# Reshaping an antibody against human PPT2

A tryptophan, the bulkiest of side chains, sat in a helix on the surface of human lysosomal thioesterase PPT2, amid the strands and loops that made up an antibody Fv's modelled binding site. Every structure and outcome here was computed, and none was measured.

Target sequence: SYKPVIVVHGLFDSSYSFRHLLEYINETHPGTVVTVLDLFDGRESLRPLWEQVQGFREAVVPIMAKAPQGVHLICYSQGGLVCRALLSVMDDHNVDSFISLSSPQMGQYGDTDYLKWLFPTSMRSNLYRICYSPWGQEFSICNYWHDPHHDDLYLNASSFLALINGERDHPNATVWRKNFLRVGHLVLIGGPDDGVITPWQSSFFGFYDANETVLEMEEQLVYLRDSFGLKTLLARGAIVRCPMAGISHTAWHSNRTLYETCIEPWLS

Starting Fv: VH: QVQLVQSGAEVKKPGSSVKVSCKASGGTFSNYAISWVRQAPGQGLEYLGYIIPEYGTAHYNEKFKGRVTITADKSTSTAYMELSSLRSEDTAVYYCARGSKWFDSTPYYMDVWGQGTMVTVSS VL: DVVMTQSPLSLPVTLGQPASISCRSSQSLVHSDGNTYLYWFQQRPGQSPRRLIYKVSNRDSGVPDRFSGSGSGTDFTLKISRVEAEDVGVYYCMQGTYWPPTFGQGTKLEIK

This is the structural model for those sequences.
Amino acid sequence: SYKPVIVVHGLFDSSYSFRHLLEYINETHPGTVVTVLDLFDGRESLRPLWEQVQGFREAVVPIMAKAPQGVHLICYSQGGLVCRALLSVMDDHNVDSFISLSSPQMGQYGDTDYLKWLFPTSMRSNLYRICYSPWGQEFSICNYWHDPHHDDLYLNASSFLALINGERDHPNATVWRKNFLRVGHLVLIGGPDDGVITPWQSSFFGFYDANETVLEMEEQLVYLRDSFGLKTLLARGAIVRCPMAGISHTAWHSNRTLYETCIEPWLS
Amino acid sequence: QVQLVQSGAEVKKPGSSVKVSCKASGGTFSNYAISWVRQAPGQGLEYLGYIIPEYGTAHYNEKFKGRVTITADKSTSTAYMELSSLRSEDTAVYYCARGSKWFDSTPYYMDVWGQGTMVTVSS
Amino acid sequence: DVVMTQSPLSLPVTLGQPASISCRSSQSLVHSDGNTYLYWFQQRPGQSPRRLIYKVSNRDSGVPDRFSGSGSGTDFTLKISRVEAEDVGVYYCMQGTYWPPTFGQGTKLEIK
Repeated sequence: SYKPVIVVHGLFDSSYSFRHLLEYINETHPGTVVTVLDLFDGRESLRPLWEQVQGFREAVVPIMAKAPQGVHLICYSQGGLVCRALLSVMDDHNVDSFISLSSPQMGQYGDTDYLKWLFPTSMRSNLYRICYSPWGQEFSICNYWHDPHHDDLYLNASSFLALINGERDHPNATVWRKNFLRVGHLVLIGGPDDGVITPWQSSFFGFYDANETVLEMEEQLVYLRDSFGLKTLLARGAIVRCPMAGISHTAWHSNRTLYETCIEPWLS
Repeated sequence: QVQLVQSGAEVKKPGSSVKVSCKASGGTFSNYAISWVRQAPGQGLEYLGYIIPEYGTAHYNEKFKGRVTITADKSTSTAYMELSSLRSEDTAVYYCARGSKWFDSTPYYMDVWGQGTMVTVSS
Repeated sequence: DVVMTQSPLSLPVTLGQPASISCRSSQSLVHSDGNTYLYWFQQRPGQSPRRLIYKVSNRDSGVPDRFSGSGSGTDFTLKISRVEAEDVGVYYCMQGTYWPPTFGQGTKLEIK
């Protein structure tokens, strides 16, 4: 039989968004137990990411306990950051495939409609003033805001991304790296037509340098220093990169070709 | 400097399949998108899909209703396009073209083209 | 699918005179990343297509400076400042902003 699958949704999202993905899994892997976690839905997805990690941790523990052979994670958009932090803080997780579905893994530096709704006078060039304040860090979207032009503020103020990336010293960094490295496969999915994740290469651990030139994962300091295990995972053959053009941000979990190509092979 | 050399012309019967090859030489292959485009006699150009050989990820124009399959063999620097359930209207010259590196932008640059492969579908 | 409409479809030109080809898209080609993925290709008789212009106005290496591209949004133009005999062929615009990429019908350039 197939390992259970746990699905973690993104910003302003809910379990209903994954109905097509559930259909695809049922067609190709009949009998698979799939749980779409119904936590932090809608506006609750704006709560601080560490709070969300704690809540999702409590929800996954009994599921993992019932499946000693392992589970798979499919984590969409903001949910991919929640899942990465989850894998770092759980010393007893049994995740085989961590499938990151268009997630801003190295952060976000792009204007969105919901940022404009939350902060109406802001643009990406000045959002650092809000996000790198104690008040701003109470919003999930600011927890992974990554302004390449204010790296010192990012390193000092980020309560989430700079920590889980090992970009700022933390007493738990060694343990978090060890825990994350227990994952069987890291499957990275994204593409240039996403339209929300900025740069879209963030889904592959790429990101802007100070000149807004995108550097690949292998050029990032966090990779070169192996801060949370990316270099080790790549050397082990555990990182799967599955780029696909022509898919918008809201279509990743409802595109059959994407599912068959990038997700299905990893749901053993 | 990179060159794309395609397999030779094919004559096929309706209902059969054709597989056209595209071999790259003189440059890098695996991390570039390889696109396929066709041109019916006296007609314009039509995009079929692409593959990124490094990862084996392919995406197809829905117009072909799953009849097209694009694959690659990194060890031989060769991409393949297979079209099944052939019809007379599939008679065309089929081109491969190299796009951008997958990480840089959308895959549709198509700056280097193969010489084309004529596929004729007749009874 | 984004419809790309070229005009004229046939363009007879006297040697040494300018030529202009128009391309219009059914929707804006400005991508979410701020770029406009509009390309021009030349296909000489009996040959495979050759890319001339990428991202509206950037000439490829080896393309003579008599070729230039311009436009924005939905309206684009390829110009040849002085047509030479070697310019005979069919010219296609293509958009790469939206899946799937789509081509114009082609403009056949001929010498009078």

Numbering is sequential along each chain. Binder residues are marked VH or VL, and unmarked residues belong to the target. Each variant was built on the running best and compared with it.

## VH A33T and H59N

VH A33T and H59N were expected to lower affinity, though with some doubt. VH His59 had rested against Met244 and Gly246 and hydrogen-bonded to the Ala245 backbone, whereas the smaller asparagine only grazed that loop. VH position 33 made no lasting contact either way, and CDR-H3 lost packing on Pro192 and Ala245. The start remained the running best.

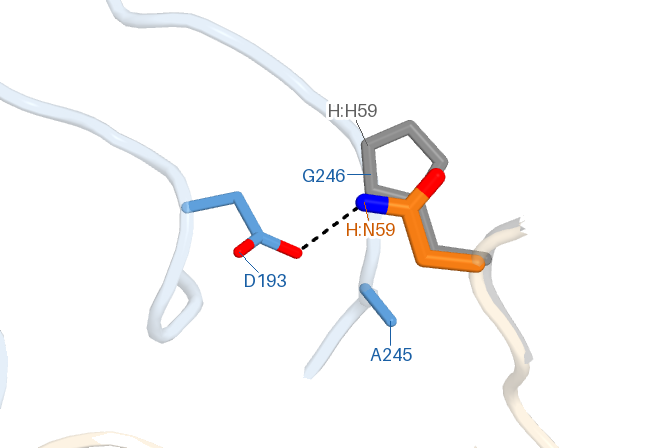
VH H59N near target Asp193, Ala245 and Gly246, with the old binder laid onto the new pose (old side chain gray, new orange, target blue). Throughout, dashed lines are the polar contacts of just the one model drawn; only those that persist from model to model count as bonds in the text.

## VH H59N and Y108F

With VH H59N and Y108F in place, predicted engagement was far worse. VH Tyr108 had lightly touched Asp193, Ala245 and Gly246, so both swaps altered neighbors of the same target loop. No reliable pose emerged to explain the loss, and both were dropped.

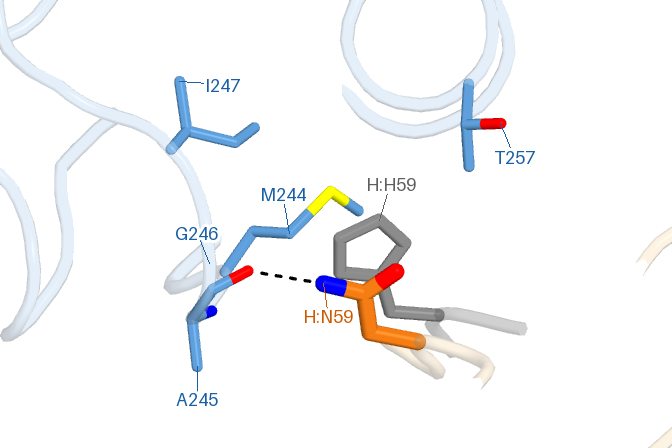
VH H59N with target Met244 through Ile247 and Thr257.

## VH N31S and H59N

The binder was changed by VH N31S and H59N, and predicted binding was impaired. VH position 31 had no steady partner before or after. VH Asn59 kept the Ala245 backbone bond but lacked histidine's packing, and VL His31 lost its hydrogen bond to Asp193. These losses may explain the decline, and neither swap was kept.

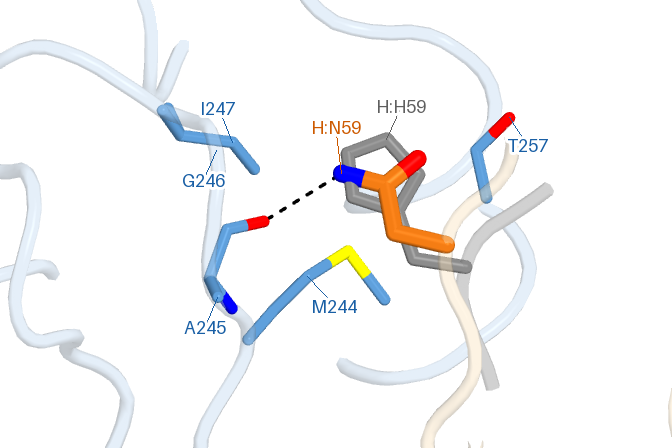
VH H59N beside target Met244, Ala245 and Gly246.

## VH A33Y and D104E, VL H31R

Applied to the running best, VH A33Y, VH D104E and VL H31R favored predicted binding. VL Arg31 replaced histidine's hydrogen bond to Asp193 with a salt bridge and also bonded to the Pro192 backbone, as a long, positive side chain can. VH Tyr33 reached Ala245, which alanine had not, while VH position 104 still only brushed Gln201. No swap could take sole credit, and all three were carried forward.

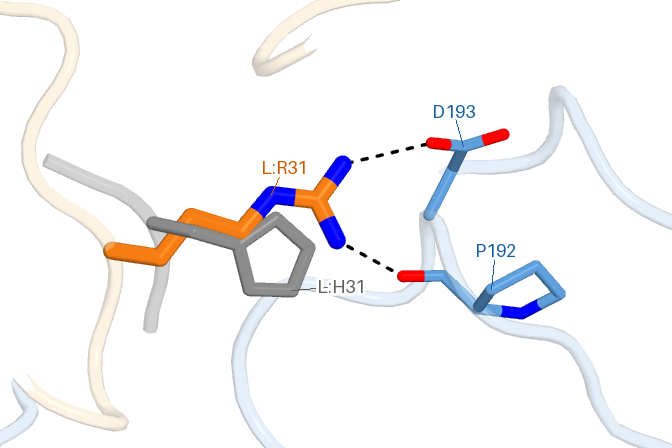
VL H31R with target Pro192 and Asp193, the old binder laid onto the new pose.

## VH T57Y

For VH T57Y, the computed call was no real difference. Threonine had hydrogen-bonded to the Pro243 backbone and leaned on Thr261. Tyrosine gave up the bond and lay against Cys242, Pro243 and Thr261, while some packing on Arg241 and Trp200 disappeared elsewhere. Gains and losses perhaps cancelled, and threonine stayed.

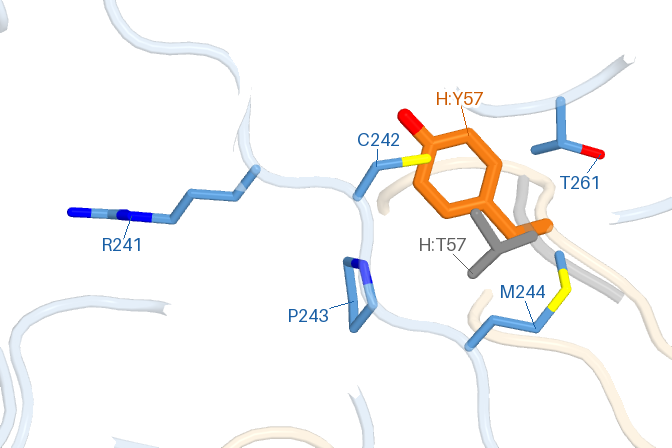
VH T57Y with target Arg241 through Met244 and Thr261.

## VH Y50I and E104D, VL S32Y

VH Y50I, VH E104D and VL S32Y were expected to raise affinity slightly. VL Ser32 had bonded to Thr198 and the Asp111 backbone. Tyrosine spread across Gly110, Asp111, Thr112 and Gly195, bonding to the backbones of Asp111 and Thr112. That broader contact may have offset the Ala245 hydrogen bond and packing surrendered by VH Ile50. VH position 104 remained peripheral. This variant became the running best.

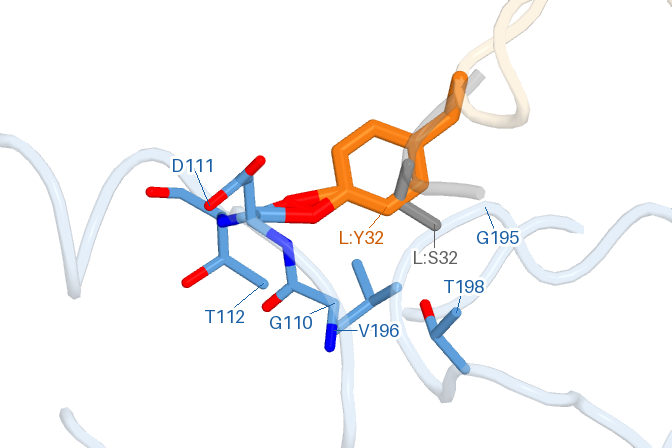
VL S32Y with target Gly110 through Thr112, Gly195 and Thr198.

## VH N31T and H59N, VL V30L

With VH N31T, VH H59N and VL V30L in place, modelled engagement was about as good as before. VH Asn59 kept the Met244 packing and Ala245 bond, and traded packing on Gly246 for a backbone hydrogen bond. The other swapped positions made no steady contact, and VL Arg31 lost its salt bridge. Nothing was carried forward.

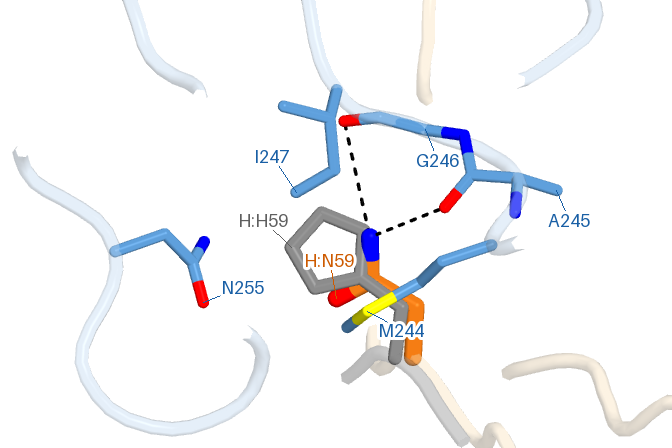
VH H59N with target Met244 through Ile247 and Asn255.

## VH I50R and H59N, VL Y32S

The binder received VH I50R, VH H59N and VL Y32S, and a slight predicted impairment followed. Where isoleucine had skimmed Ala245, VH Arg50 packed against it and formed a salt bridge with Asp193. VH Asn59 bonded to the Ala245 and Gly246 backbones without histidine's packing. VL Ser32 regained Thr198 but left Thr112 and Gly195. An added salt bridge thus did not guarantee a gain, and the running best stood.

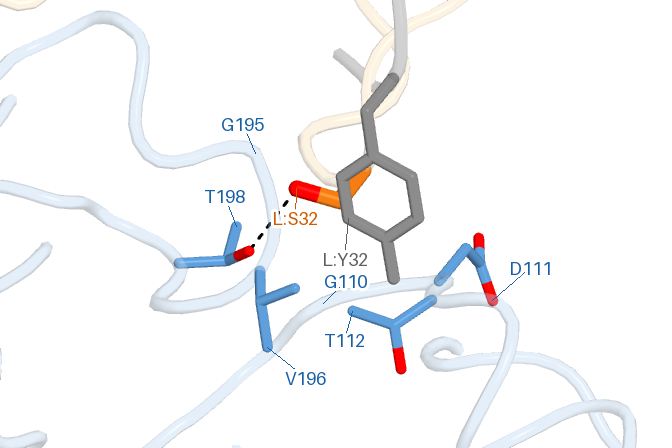
VL Y32S with target Gly110 through Thr112, Gly195 and Thr198.

## VH H59N, VL V30L

Applied to the running best, VH H59N and VL V30L were predicted to be binding-neutral. VH Asn59 again held Met244, Ala245 and Gly246, VL Leu30 found no partner, and the VL Arg31 salt bridge vanished. Neither swap was kept. The same outcome with and without VH N31T suggested that it mattered little.

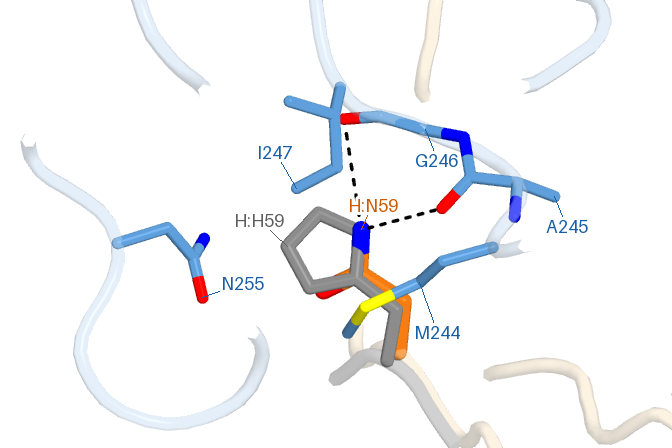
VH H59N beside target Met244, Ala245, Gly246 and Asn255.

## VH G56S and H59N, VL D33T

For VH G56S, VH H59N and VL D33T, the computed call was slightly better. VH Ser56, like glycine, just grazed Thr261, and VH Asn59 retained only the Ala245 backbone bond. VL Thr33 brushed Thr198 and Tyr208, where aspartate had made no steady contact. Elsewhere, VH Ser105 gained a hydrogen bond to Gln201 and VH Tyr33 lost its Ala245 packing. These contacts did not clearly explain the gain. All three swaps were carried forward.

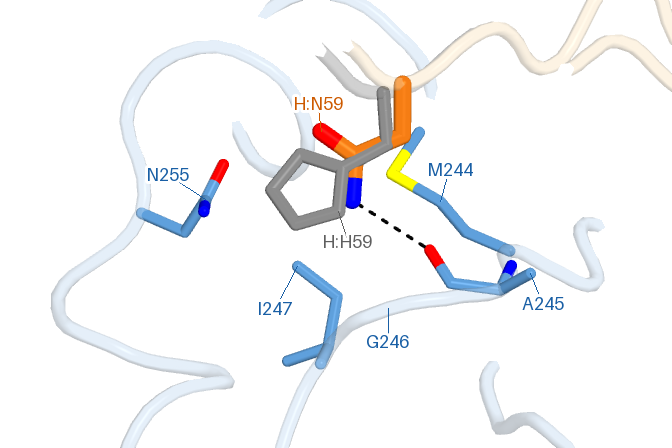
VH H59N against target Met244 through Ile247, with Asn255 also drawn.

## VH N31T, S56G and A58P

VH N31T, S56G and A58P were expected to lower affinity. VH Pro58 pressed on Thr257, which alanine had only grazed, while the other swapped positions changed no direct contacts. VH Ser105 lost its Gln201 bond. A flexible glycine and a rigid proline may have altered the preferred shape of CDR-H2, but neither was tested alone. The variant was set aside.

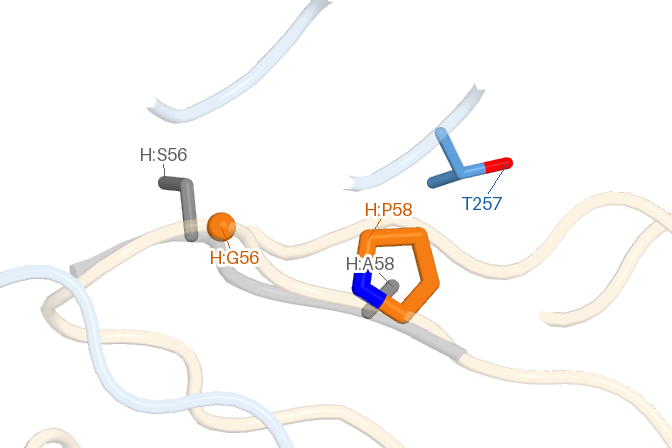
VH A58P and S56G with target Thr257.

## VH N31T, I52L and S56G

With VH N31T, I52L and S56G in place, predicted engagement was worse. VH Leu52 met Pro243 as isoleucine had, and contacts at the other swapped positions were unchanged. The losses appeared in CDR-H3, where VH Trp102 and VH Ser105 let go of Trp200, and VH Phe103 of Leu215. Both variants restoring VH Gly56 fared worse, which hinted at a preference for serine without proving it. The running best stood.

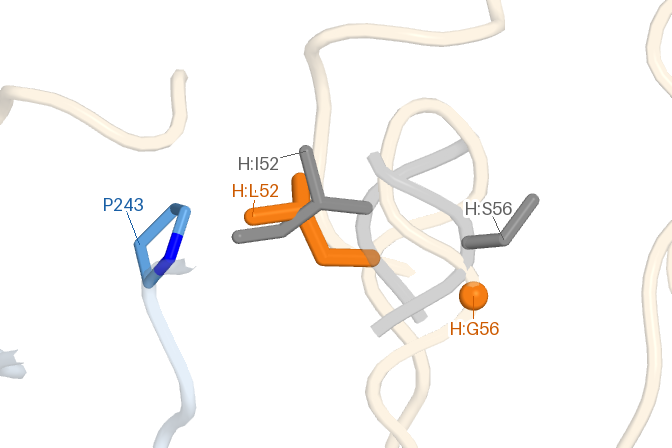
VH I52L and S56G with target Pro243.

## VH Y55F, VL Y32N

The binder was changed by VH Y55F and VL Y32N, with no net effect on predicted binding. VH Phe55 kept tyrosine's packing on Arg241 and Pro243, suggesting that the ring mattered more than the hydroxyl. VL Tyr32 by then rested only on Gly195, and asparagine substituted hydrogen bonds to Thr198 and the Asp111 and Gly195 backbones. Neither swap was adopted.

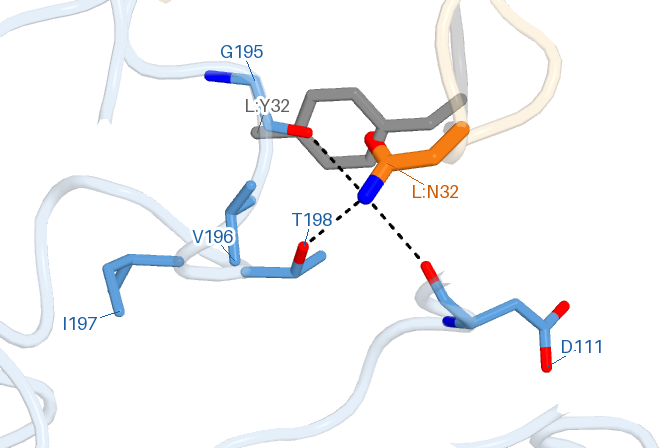
VL Y32N with target Asp111 and Gly195 through Thr198.

## VH W102M and F103K, VL R31K

Applied to the running best, VH W102M, VH F103K and VL R31K strongly disfavored predicted binding. VH Trp102 had nestled against Trp200, Phe204, Arg241 and Pro243, and VH Phe103 against Gln201, Val214, Leu215 and Glu216. VL Arg31 had held Pro192 and Asp193. Flexible chains probably replaced the broad rings poorly, and lysine offers fewer ways to hydrogen-bond than arginine. However, the new pose was unreliable and no swap was isolated. All were discarded.

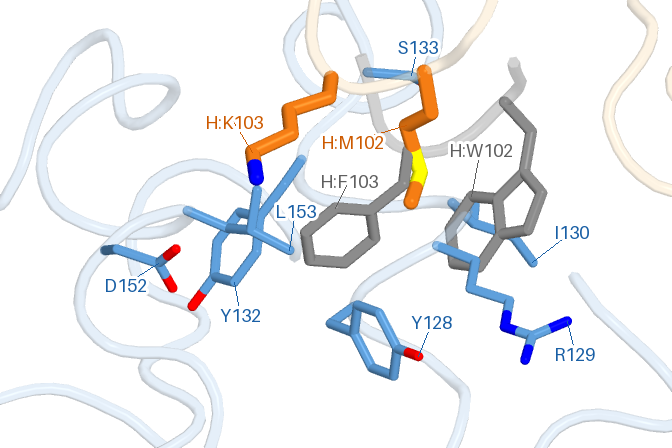
VH W102M and F103K, the old binder laid onto the new pose, with target residues including Tyr128, Arg129, Tyr132 and Asp152.

## The final design

The overall best carried VH A33Y, Y50I, G56S and H59N with VL H31R, S32Y and D33T. Its interface was confidently modelled, and it was predicted to bind far better than the start.

Final Fv: VH: QVQLVQSGAEVKKPGSSVKVSCKASGGTFSNYYISWVRQAPGQGLEYLGIIIPEYSTANYNEKFKGRVTITADKSTSTAYMELSSLRSEDTAVYYCARGSKWFDSTPYYMDVWGQGTMVTVSS VL: DVVMTQSPLSLPVTLGQPASISCRSSQSLVRYTGNTYLYWFQQRPGQSPRRLIYKVSNRDSGVPDRFSGSGSGTDFTLKISRVEAEDVGVYYCMQGTYWPPTFGQGTKLEIK

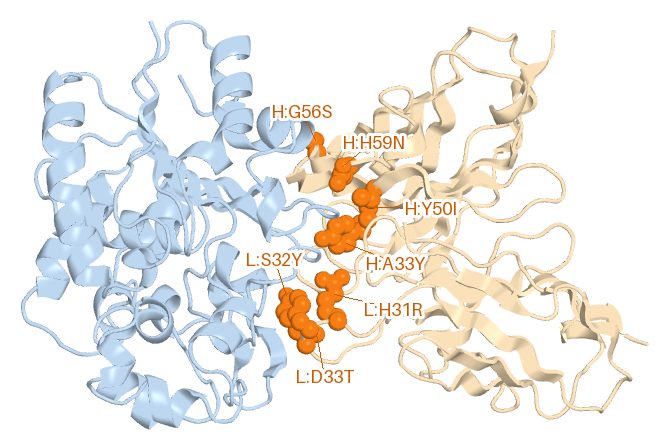
The final complex, with the target pale blue, the binder pale orange and side chains that differ from the start as orange spheres.

## What PPT2 wanted from a binder

The predictions favored keeping large aromatics at VH 102 and 103, over Trp200, Phe204 and the Val214 strand, with VH Ser105 supplying hydrogen bonds nearby. They also favored designs with arginine at VL 31, facing Asp193.

Along Arg241 to Gly246, the favored design combined packing from VH Ile50, VH Ile52, a ring at VH 55 and VL Trp99 with hydrogen bonds to the target backbone from VH Thr57 and VH Asn59. Asparagine at VH 59 appeared in better, unchanged and worse variants, so its own worth remained unresolved. VL 32 seemed to accept either tyrosine's packing or asparagine's hydrogen bonds.

The predictions argued most strongly against replacing the CDR-H3 aromatic pair together with VL Arg31, and against pairing VH Y108F with H59N in the starting design. They also disfavored the combinations that restored VH Gly56 alongside VH Pro58 or VH Leu52.